# Fitting an antibody to a helical face of DUF4936

A helix that displays leucines among threonines, a glutamine and a glutamate poses a mixed problem: a binder must cover the greasy groups without stranding the polar ones away from water. Here the surface belonged to a DUF4936 domain-containing protein from Pseudomonadota, and the binder was an antibody Fv. All structures and outcomes were computed, with nothing measured in a lab.

Target: MSSQLFIYYRIPKTEISVAIQCAQRLMHALREQGLGHGQLFQREEADKPYFTLMEVIYPNPGHSDSLGTFTTQVELLAANCFADLPSNPGRHIELFSEVNG

Starting antibody: VH: QVQLVQSGAEVKKPGSSVKVSCKASGGGSSNQDTNWVRQAPGQGLEWMGGILPFIDFTNYAQKFQGRVTITADKSTSTAYMELSSLRSEDTAVYYCARPDSEGYFFFTGFDVWGQGTTVTVSS VL: QSVLTQPPSASGTPGQRVTISCSGSSSNIGGTRMNWYQQLPGTAPKLLIYDNKREPSGVPDRFSGSKSGTSASLAISGLQSEDEADYYCAAPTLLNVHFVFGGGIKLTVL

Predicted complex (target, then binder):
């Protein structure tokens, strides 16, 4: 059974470029640590002062057996990668298991 | 302000178990990340383990693996730490601690500490 | 052996600037955010610095934290007699997702 983390948060439009760089650092750190890989998505919210960023993170084999540990490792790396971001958006974390048809 | 109130002091015999409670009040935080830290007389701080109920994650320091059990009861906003097979070296003050923020926090700064629970293990 | 290494003691005189060090590894200080705690005799520890350098509300400006590589420092400027306490660095560990304290350092104000 394959599982992924879906992590999303709101970023002020004035900070979106810096936030994307922080998230890209996280994607790089995941690969360097052998933990997994991820994709980054954004949505500009119409008539709102923010963007929504979404991280979809795939654990490497061997890390998917303890999603609590994996999630904690991802969030520890994220805290470091986002250390210099002026805003401190709440990270909404959702765990999903793939449903195979 | 979130406050953490711990259960009272205990005197225990070697080989027994102790269960310390830590009740959160005064704050409506959904983050119930609770950590347990002990301090033997004249010694430093020692992390024993923690629980992040949102992701159903509990982790223990290697030294205590197999002897410590940390649980949480969301309905009462209470966390528990149980230490088994007690010996005299387990005589210490046991603290619970957590961040004071709303949201999900993974080992961020522990703003809020319980008052401590003295556990004395003697024959 | 503590994963985070602190000298066992330090001292200073009132008005001095004192720097307290903490040494770790890439799995803790180097790869995560670290904290400092102050502990006065007979009391619970108090968070002094979080996220490497940020101060909770109510912490005097004369306390400052910094981090470089796998090492961290707590600086206390304008040392006062009430700063006499034990100081602990602490950090999560990435490899096994534990939390570790340094051995602590006793600061004496002469």
């Amino acid at each position: 059974m394959s599982s992924q983390l879906f992590i999303y948060y709101r970023i002020p439009k004035t900070e979106i470029s810096v936030a994307i760089q922080c998230a890209q650092r996280l994607m790089h750190a995941l690969r360097e640590q052998g933990l997994g890989h991820g994709q980054l998505f954004q949505r500009e919210e119409a008539d709102k002062p923010y963007f929504t960023l979404m991280e979809v993170i795939y654990p490497n084999p061997g890390h998917s057996d303890s999603l609590g540990t994996f999630t904690t490792q991802v969030e520890l790396l994220a805290a470091n990668c986002f250390a210099d971001l002026p805003s401190n958006p709440g990270r909404h974390i959702e765990l999903f298991s793939e449903v195979n048809g | 302000q979130v406050q953490l109130v711990q259960s009272g002091a205990e005197v225990k015999k070697p080989g027994s178990s102790v269960k310390v409670s830590c009740k959160a009040s005064g704050g409506g935080s959904s983050n119930q990340d609770t950590n347990w830290v002990r301090q033997a007389p004249g010694q430093g701080l020692e992390w024993m383990g923690g629980i992040l109920p949102f992701i159903d994650f509990t982790n223990y320091a290697q030294k205590f693996q197999g002897r410590v059990t940390i649980t949480a009861d969301k309905s009462t906003s209470t966390a528990y730490m149980e230490l088994s097979s007690l010996r005299s070296e387990d005589t210490a003050v046991y603290y619970c601690a957590r961040p004071d923020s709303e949201g999900y926090f993974f080992f961020t700064g522990f703003d809020v500490w319980g008052q401590g629970t003295t556990v004395t293990v003697s024959s | 052996q503590s994963v985070l290494t602190q000298p066992p003691s330090a001292s200073g005189t009132p008005g001095q600037r004192v720097t307290i060090s903490c040494s770790g590894s890439s799995s803790n200080i180097g790869g995560t955010r670290m904290n400092w705690y102050q502990q006065l005799p007979g009391t619970a520890p108090k968070l002094l610095i979080y996220d490497n350098k940020r101060e909770p509300s109510g912490v005097p400006d004369r306390f400052s934290g910094s981090k470089s590589g796998t090492s961290a420092s707590l600086a206390i400027s304008g040392l006062q007699s009430e700063d006499e306490a034990d100081y602990y660095c602490a950090a999560p560990t990435l490899l096994n997702v534990h939390f570790v304290f340094g051995g602590g350092i006793k600061l004496t104000v002469l």

Numbering is sequential along each chain. Each step was compared with the parent, the best design up to that point.

## Step 1: Heavy-chain Tyr107, light-chain Ser94

The variant with tyrosine in place of heavy-chain Phe107 and serine in place of light-chain Leu94 was a far weaker predicted binder than the parent. Leu94 had nestled against target Gln33, Gln73 and Leu77, whereas Phe107 only grazed the surface. No reliable pose emerged, but small, polar serine probably could not replace leucine's packing.

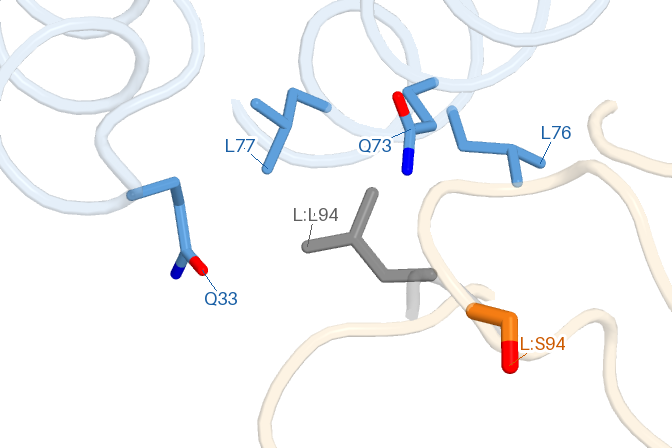
Light-chain serine (orange) in place of Leu94 (gray), overlaid on the parent's pose beside target Gln33, Gln73 and Leu77 (blue). The close-ups each come from a single predicted structure, whose polar contacts are dashed; a bond that most other predictions lack is treated as absent in the text.

## Step 2: Light-chain Ser32 and Ser94

With serines in place of light-chain Thr32 and Leu94, affinity was expected to decrease sharply, and the pose was uncertain. Thr32 had merely brushed target Leu76 and Asn80. Suspicion again fell on Ser94, though it was never tested alone.

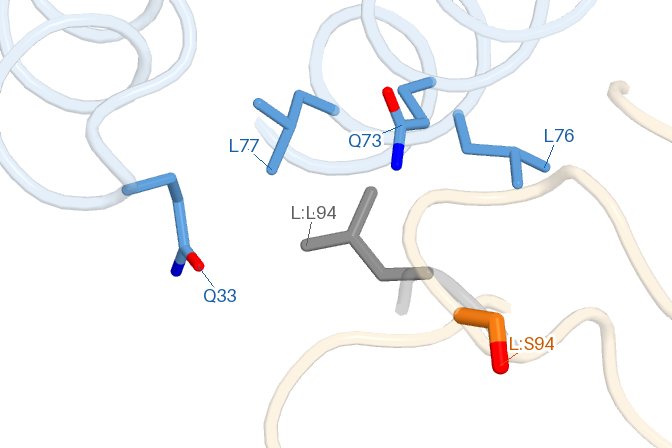
Light-chain serine in place of Leu94, overlaid on the parent's pose near target Gln73 and Leu77.

## Step 3: Light-chain Ser31 and Glu33

In the light chain, serine in place of Gly31 and glutamate in place of Arg33 greatly hindered modelled binding, leaving no dependable pose. Gly31 had made little contact, but Arg33 had lain against target Ala79 and Ala83, hydrogen-bonding to the Ala79 backbone. Shorter, negatively charged glutamate presumably could not donate that bond.

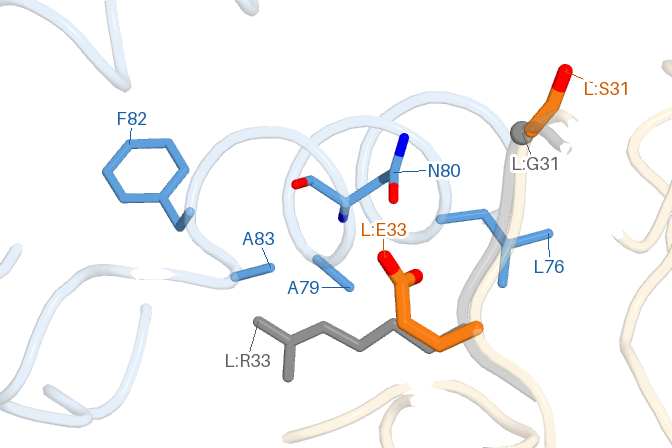
Light-chain Ser31 and Glu33, overlaid on the parent's pose near target Ala79, Asn80 and Ala83.

## Step 4: Light-chain Leu30 and Asp94

This step examined leucine in place of light-chain Gly30 and aspartate in place of light-chain Leu94. Predicted binding was greatly diminished, with no clear pose. Gly30 had only skimmed target Asn80. Burying a charge beside target Leu77, where Leu94 had sat, was a plausible cost.

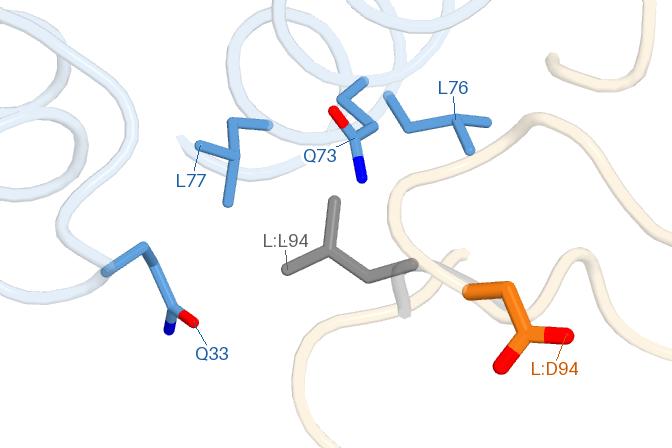
Light-chain aspartate in place of Leu94, overlaid on the parent's pose near target Gln73 and Leu77.

## Step 5: Heavy-chain His108, light-chain Leu32 and Leu33

Predicted affinity with histidine in place of heavy-chain Thr108 and leucines in place of light-chain Thr32 and Arg33 went up, making this the new parent. Leu32 settled against target Leu76 and Asn80, which threonine had hardly reached. Leu33 gave up arginine's hydrogen bond but covered target Leu76 and Ala79.

Surrounding an exposed leucine with hydrocarbon may explain the gain. However, His108 also began to graze target Ala79, and light-chain Arg54 gained a hydrogen bond to the target's Leu85 backbone, so no single mutation could be credited.

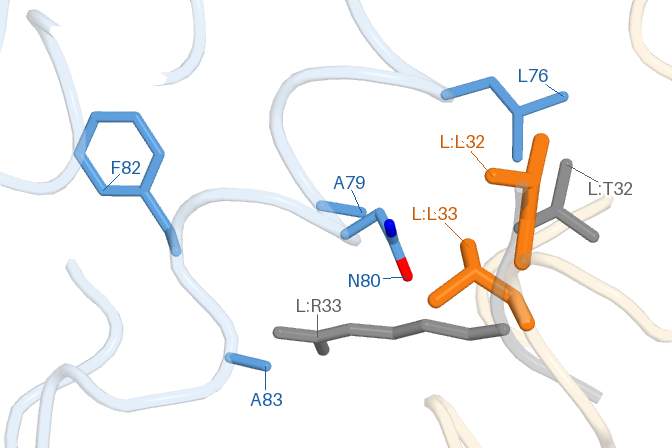
Light-chain leucines in place of Thr32 and Arg33, with target Leu76, Ala79 and Asn80.

## Step 6: Heavy-chain Ile57, light-chain Phe33 and Lys54

The variant with isoleucine in place of heavy-chain Phe57, phenylalanine in place of light-chain Leu33 and lysine in place of light-chain Arg54 was a much weaker predicted binder. Phe57 had rested on target Gly68 and Thr69, where glycine leaves room for a flat ring. Branched isoleucine may have fitted poorly, but without a trustworthy pose, the other mutations were equally suspect.

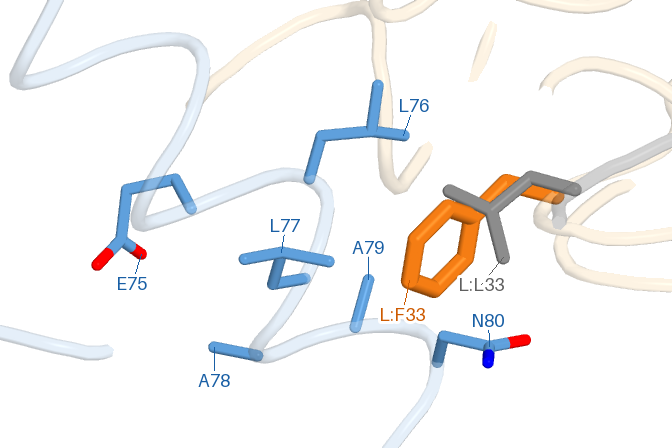
Light-chain phenylalanine in place of Leu33, overlaid on the parent's pose near target Leu76 and Ala79.

## Step 7: Heavy-chain Leu54 and Val57, light-chain Ile33

With leucine in place of heavy-chain Phe54, valine in place of heavy-chain Phe57 and isoleucine in place of light-chain Leu33, affinity was expected to fall steeply. No convincing pose remained. Phe54 had only brushed target Ile93, making the other two mutations likelier causes. All three stayed hydrophobic, suggesting that shape mattered too.

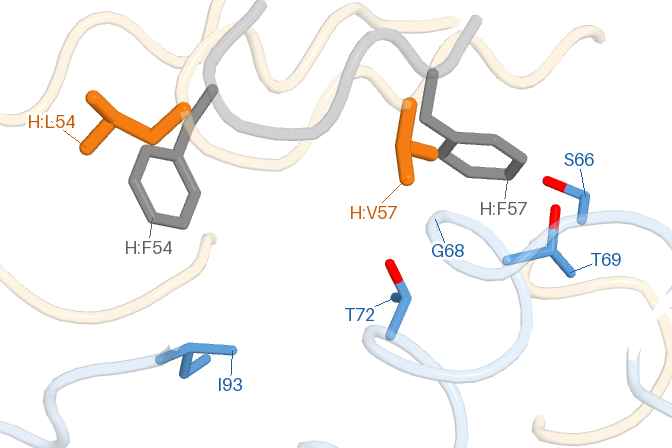
The new heavy-chain Leu54 and Val57, with target Gly68, Thr69 and Ile93.

## Step 8: Light-chain Ile33, Leu54 and Ile95

In the light chain, isoleucines in place of Leu33 and Leu95, with leucine in place of Arg54, severely hindered predicted binding. The pose was unresolved. Leucine lacks arginine's hydrogen-bonding side chain, and isoleucine's branching may have disturbed packing at target Leu76 or Leu95's backbone bond to target Gln73.

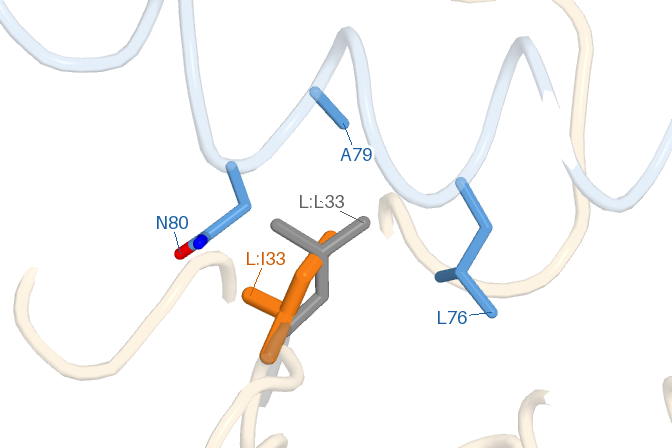
Light-chain isoleucine in place of Leu33, with target Leu76, Ala79 and Asn80.

## Step 9: Heavy-chain Gln57 and Ile107, light-chain Ser54

Next came glutamine in place of heavy-chain Phe57, isoleucine in place of heavy-chain Phe107 and serine in place of light-chain Arg54. Modelled binding was sharply diminished, and the antibody could not be placed reliably. In this parent, Phe107 lay across target Thr72, Glu75 and Leu76, so the loss may reflect removing two well-seated rings along with Arg54's hydrogen bond.

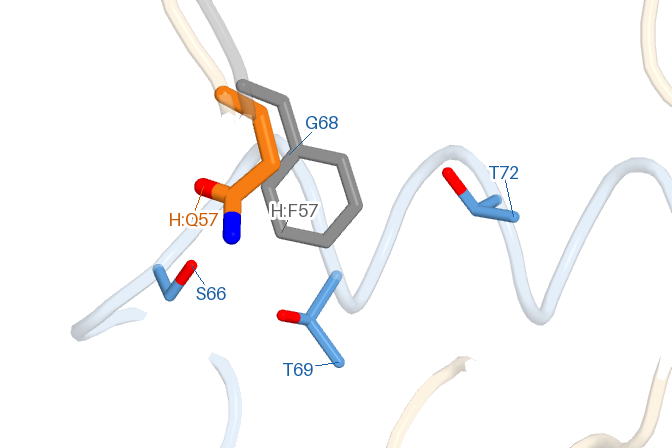
Heavy-chain glutamine in place of Phe57, overlaid on the parent's pose near target Gly68 and Thr69.

## Step 10: Heavy-chain Leu55, light-chain Tyr99

Predicted affinity with leucine in place of heavy-chain Ile55 and tyrosine in place of light-chain Phe99 rose, and both were kept. Leu55 retained contact with target Thr71 but not Gly68, position 99 made no lasting contact before or after, and light-chain Arg54 lost its hydrogen bond. These contacts did not explain the gain.

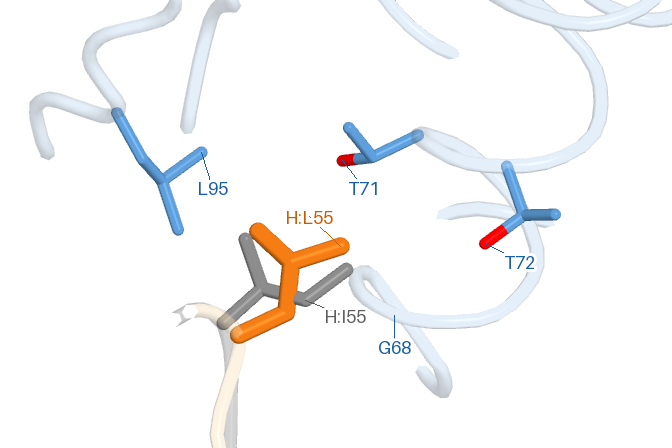
Heavy-chain leucine in place of Ile55, with target Gly68, Thr71 and Thr72.

## Step 11: Heavy-chain Trp54, light-chain His94 and Ile97

The variant with tryptophan in place of heavy-chain Phe54, histidine in place of light-chain Leu94 and isoleucine in place of light-chain Val97 was a far weaker computed binder. Trp54 left target Ile93, His94 lost leucine's close packing and backbone bond to target Gln73, and Ile97 left target Thr69. The pose shifted, costing heavy-chain Phe57, Phe106 and Phe107 contacts too, perhaps because the larger side chains did not fit.

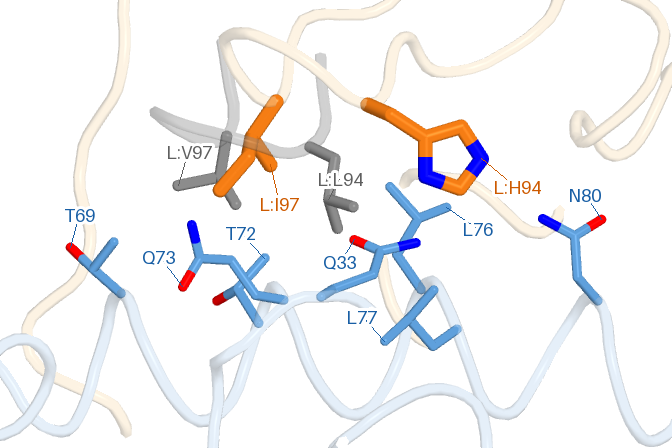
The new light-chain His94 and Ile97, with target Thr69, Gln73 and Leu77.

## Step 12: Light-chain Ser54 and Gln95

With serine in place of light-chain Arg54 and glutamine in place of light-chain Leu95, affinity was expected to drop greatly, and no credible pose appeared. Arg54 by then only grazed target Ala83 and Asn88, while Leu95 reached target Gln73 through its backbone. Neither contact readily explained so large a loss.

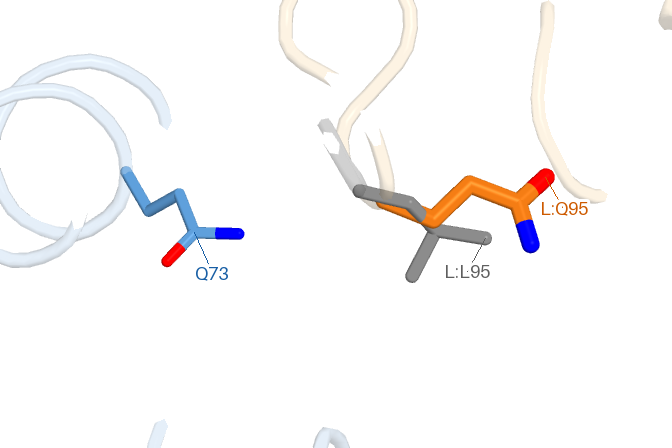
Light-chain glutamine in place of Leu95, with target Gln73.

## Step 13: Heavy-chain Thr104, light-chain Lys95

For this antibody, threonine in place of heavy-chain Tyr104 and lysine in place of light-chain Leu95 helped predicted binding, and both were carried forward. Position 104 had no persistent contact in parent or variant, and Lys95 preserved the backbone bond to target Gln73. The source of the gain remained unclear.

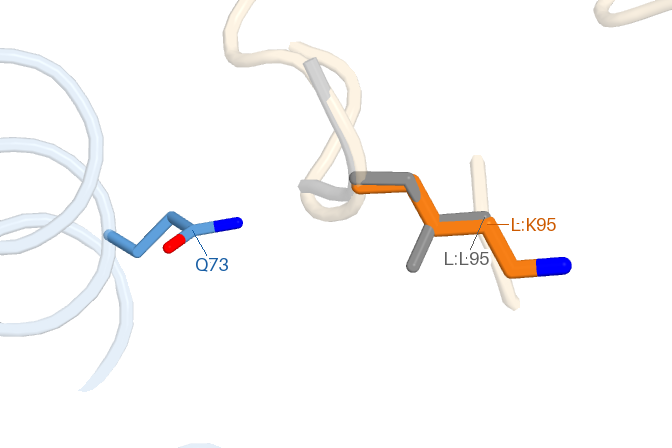
Light-chain lysine in place of Leu95, with target Gln73.

## Step 14: Light-chain Met92, Asn94 and Gln95

This light-chain step examined methionine in place of Pro92, asparagine in place of Leu94 and glutamine in place of Lys95. Predicted binding was greatly diminished. Position 92 traded target Leu76 for Thr72, and Gln95 lost the backbone bond to target Gln73. Asn94 kept its own backbone bond but lost leucine's packing, again suggesting that this side chain mattered.

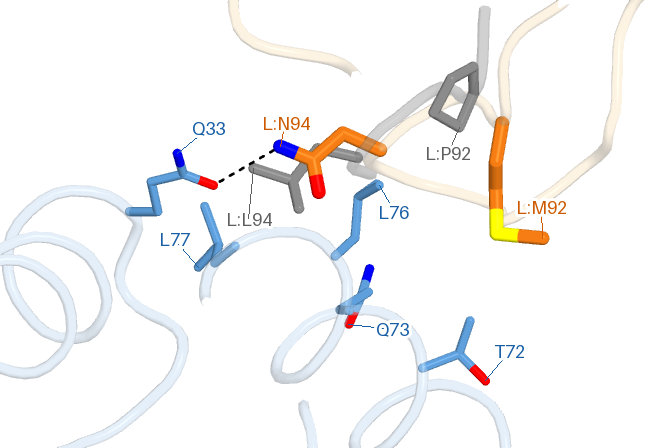
The new light-chain Met92 and Asn94, with target Thr72, Gln73 and Leu76.

## Step 15: Heavy-chain Tyr57, Asn105 and Ile107

With heavy-chain tyrosine in place of Phe57, asparagine in place of Phe105 and isoleucine in place of Phe107, predicted affinity went down. Tyr57 kept its packing and added a hydrogen bond to target Thr69. But Phe105 had spanned target Thr72, Glu75 and Ile93, whereas Asn105 merely brushed Thr72, which Ile107 no longer reached. The lost ring contacts probably outweighed the new bond.

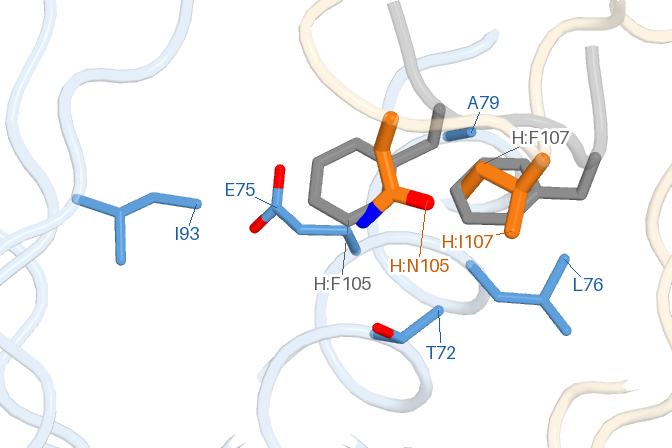
The new heavy-chain Asn105 and Ile107, with target Thr72, Glu75 and Ile93.

## What this target wants from a binder

The best design came from step 13 and retained the mutations of steps 5 and 10. Its interface was confidently modelled, and its predicted binding was far better than the starting antibody's.

Final antibody: VH: QVQLVQSGAEVKKPGSSVKVSCKASGGGSSNQDTNWVRQAPGQGLEWMGGILPFLDFTNYAQKFQGRVTITADKSTSTAYMELSSLRSEDTAVYYCARPDSEGTFFFHGFDVWGQGTTVTVSS VL: QSVLTQPPSASGTPGQRVTISCSGSSSNIGGLLMNWYQQLPGTAPKLLIYDNKREPSGVPDRFSGSKSGTSASLAISGLQSEDEADYYCAAPTLKNVHYVFGGGIKLTVL

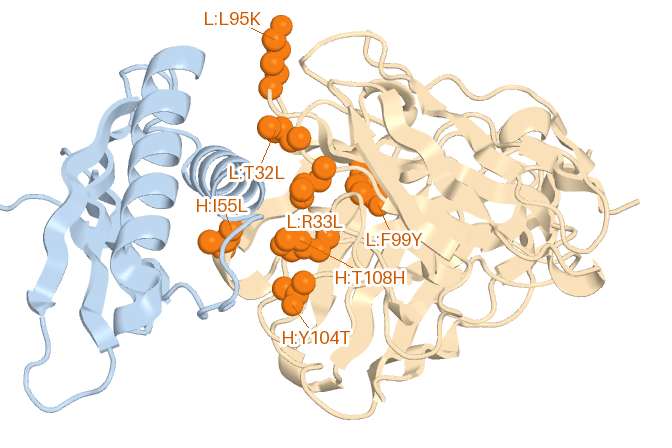
The final complex, with the target pale blue, the antibody pale orange and side chains changed from the start as orange spheres.

The predictions favored nonpolar cover for target Leu76 and Leu77, supplied by light-chain Leu32, Leu33, Pro92 and Leu94. They also favored heavy-chain aromatic rings: Phe57 over target Gly68 and Thr69, and Phe105, Phe106 and Phe107 around target Thr72. Aliphatic heavy-chain Leu55 and light-chain Val97 covered the helix's threonines. Target Gln73 bonded to the light-chain backbone at positions 94 and 95, the latter accepting leucine or lysine.

They disfavored combinations that put polar residues at light-chain 94, replaced light-chain Leu33 with isoleucine or phenylalanine, or removed the contacting heavy-chain rings. Because mutations always came in groups, each preference remains an inference.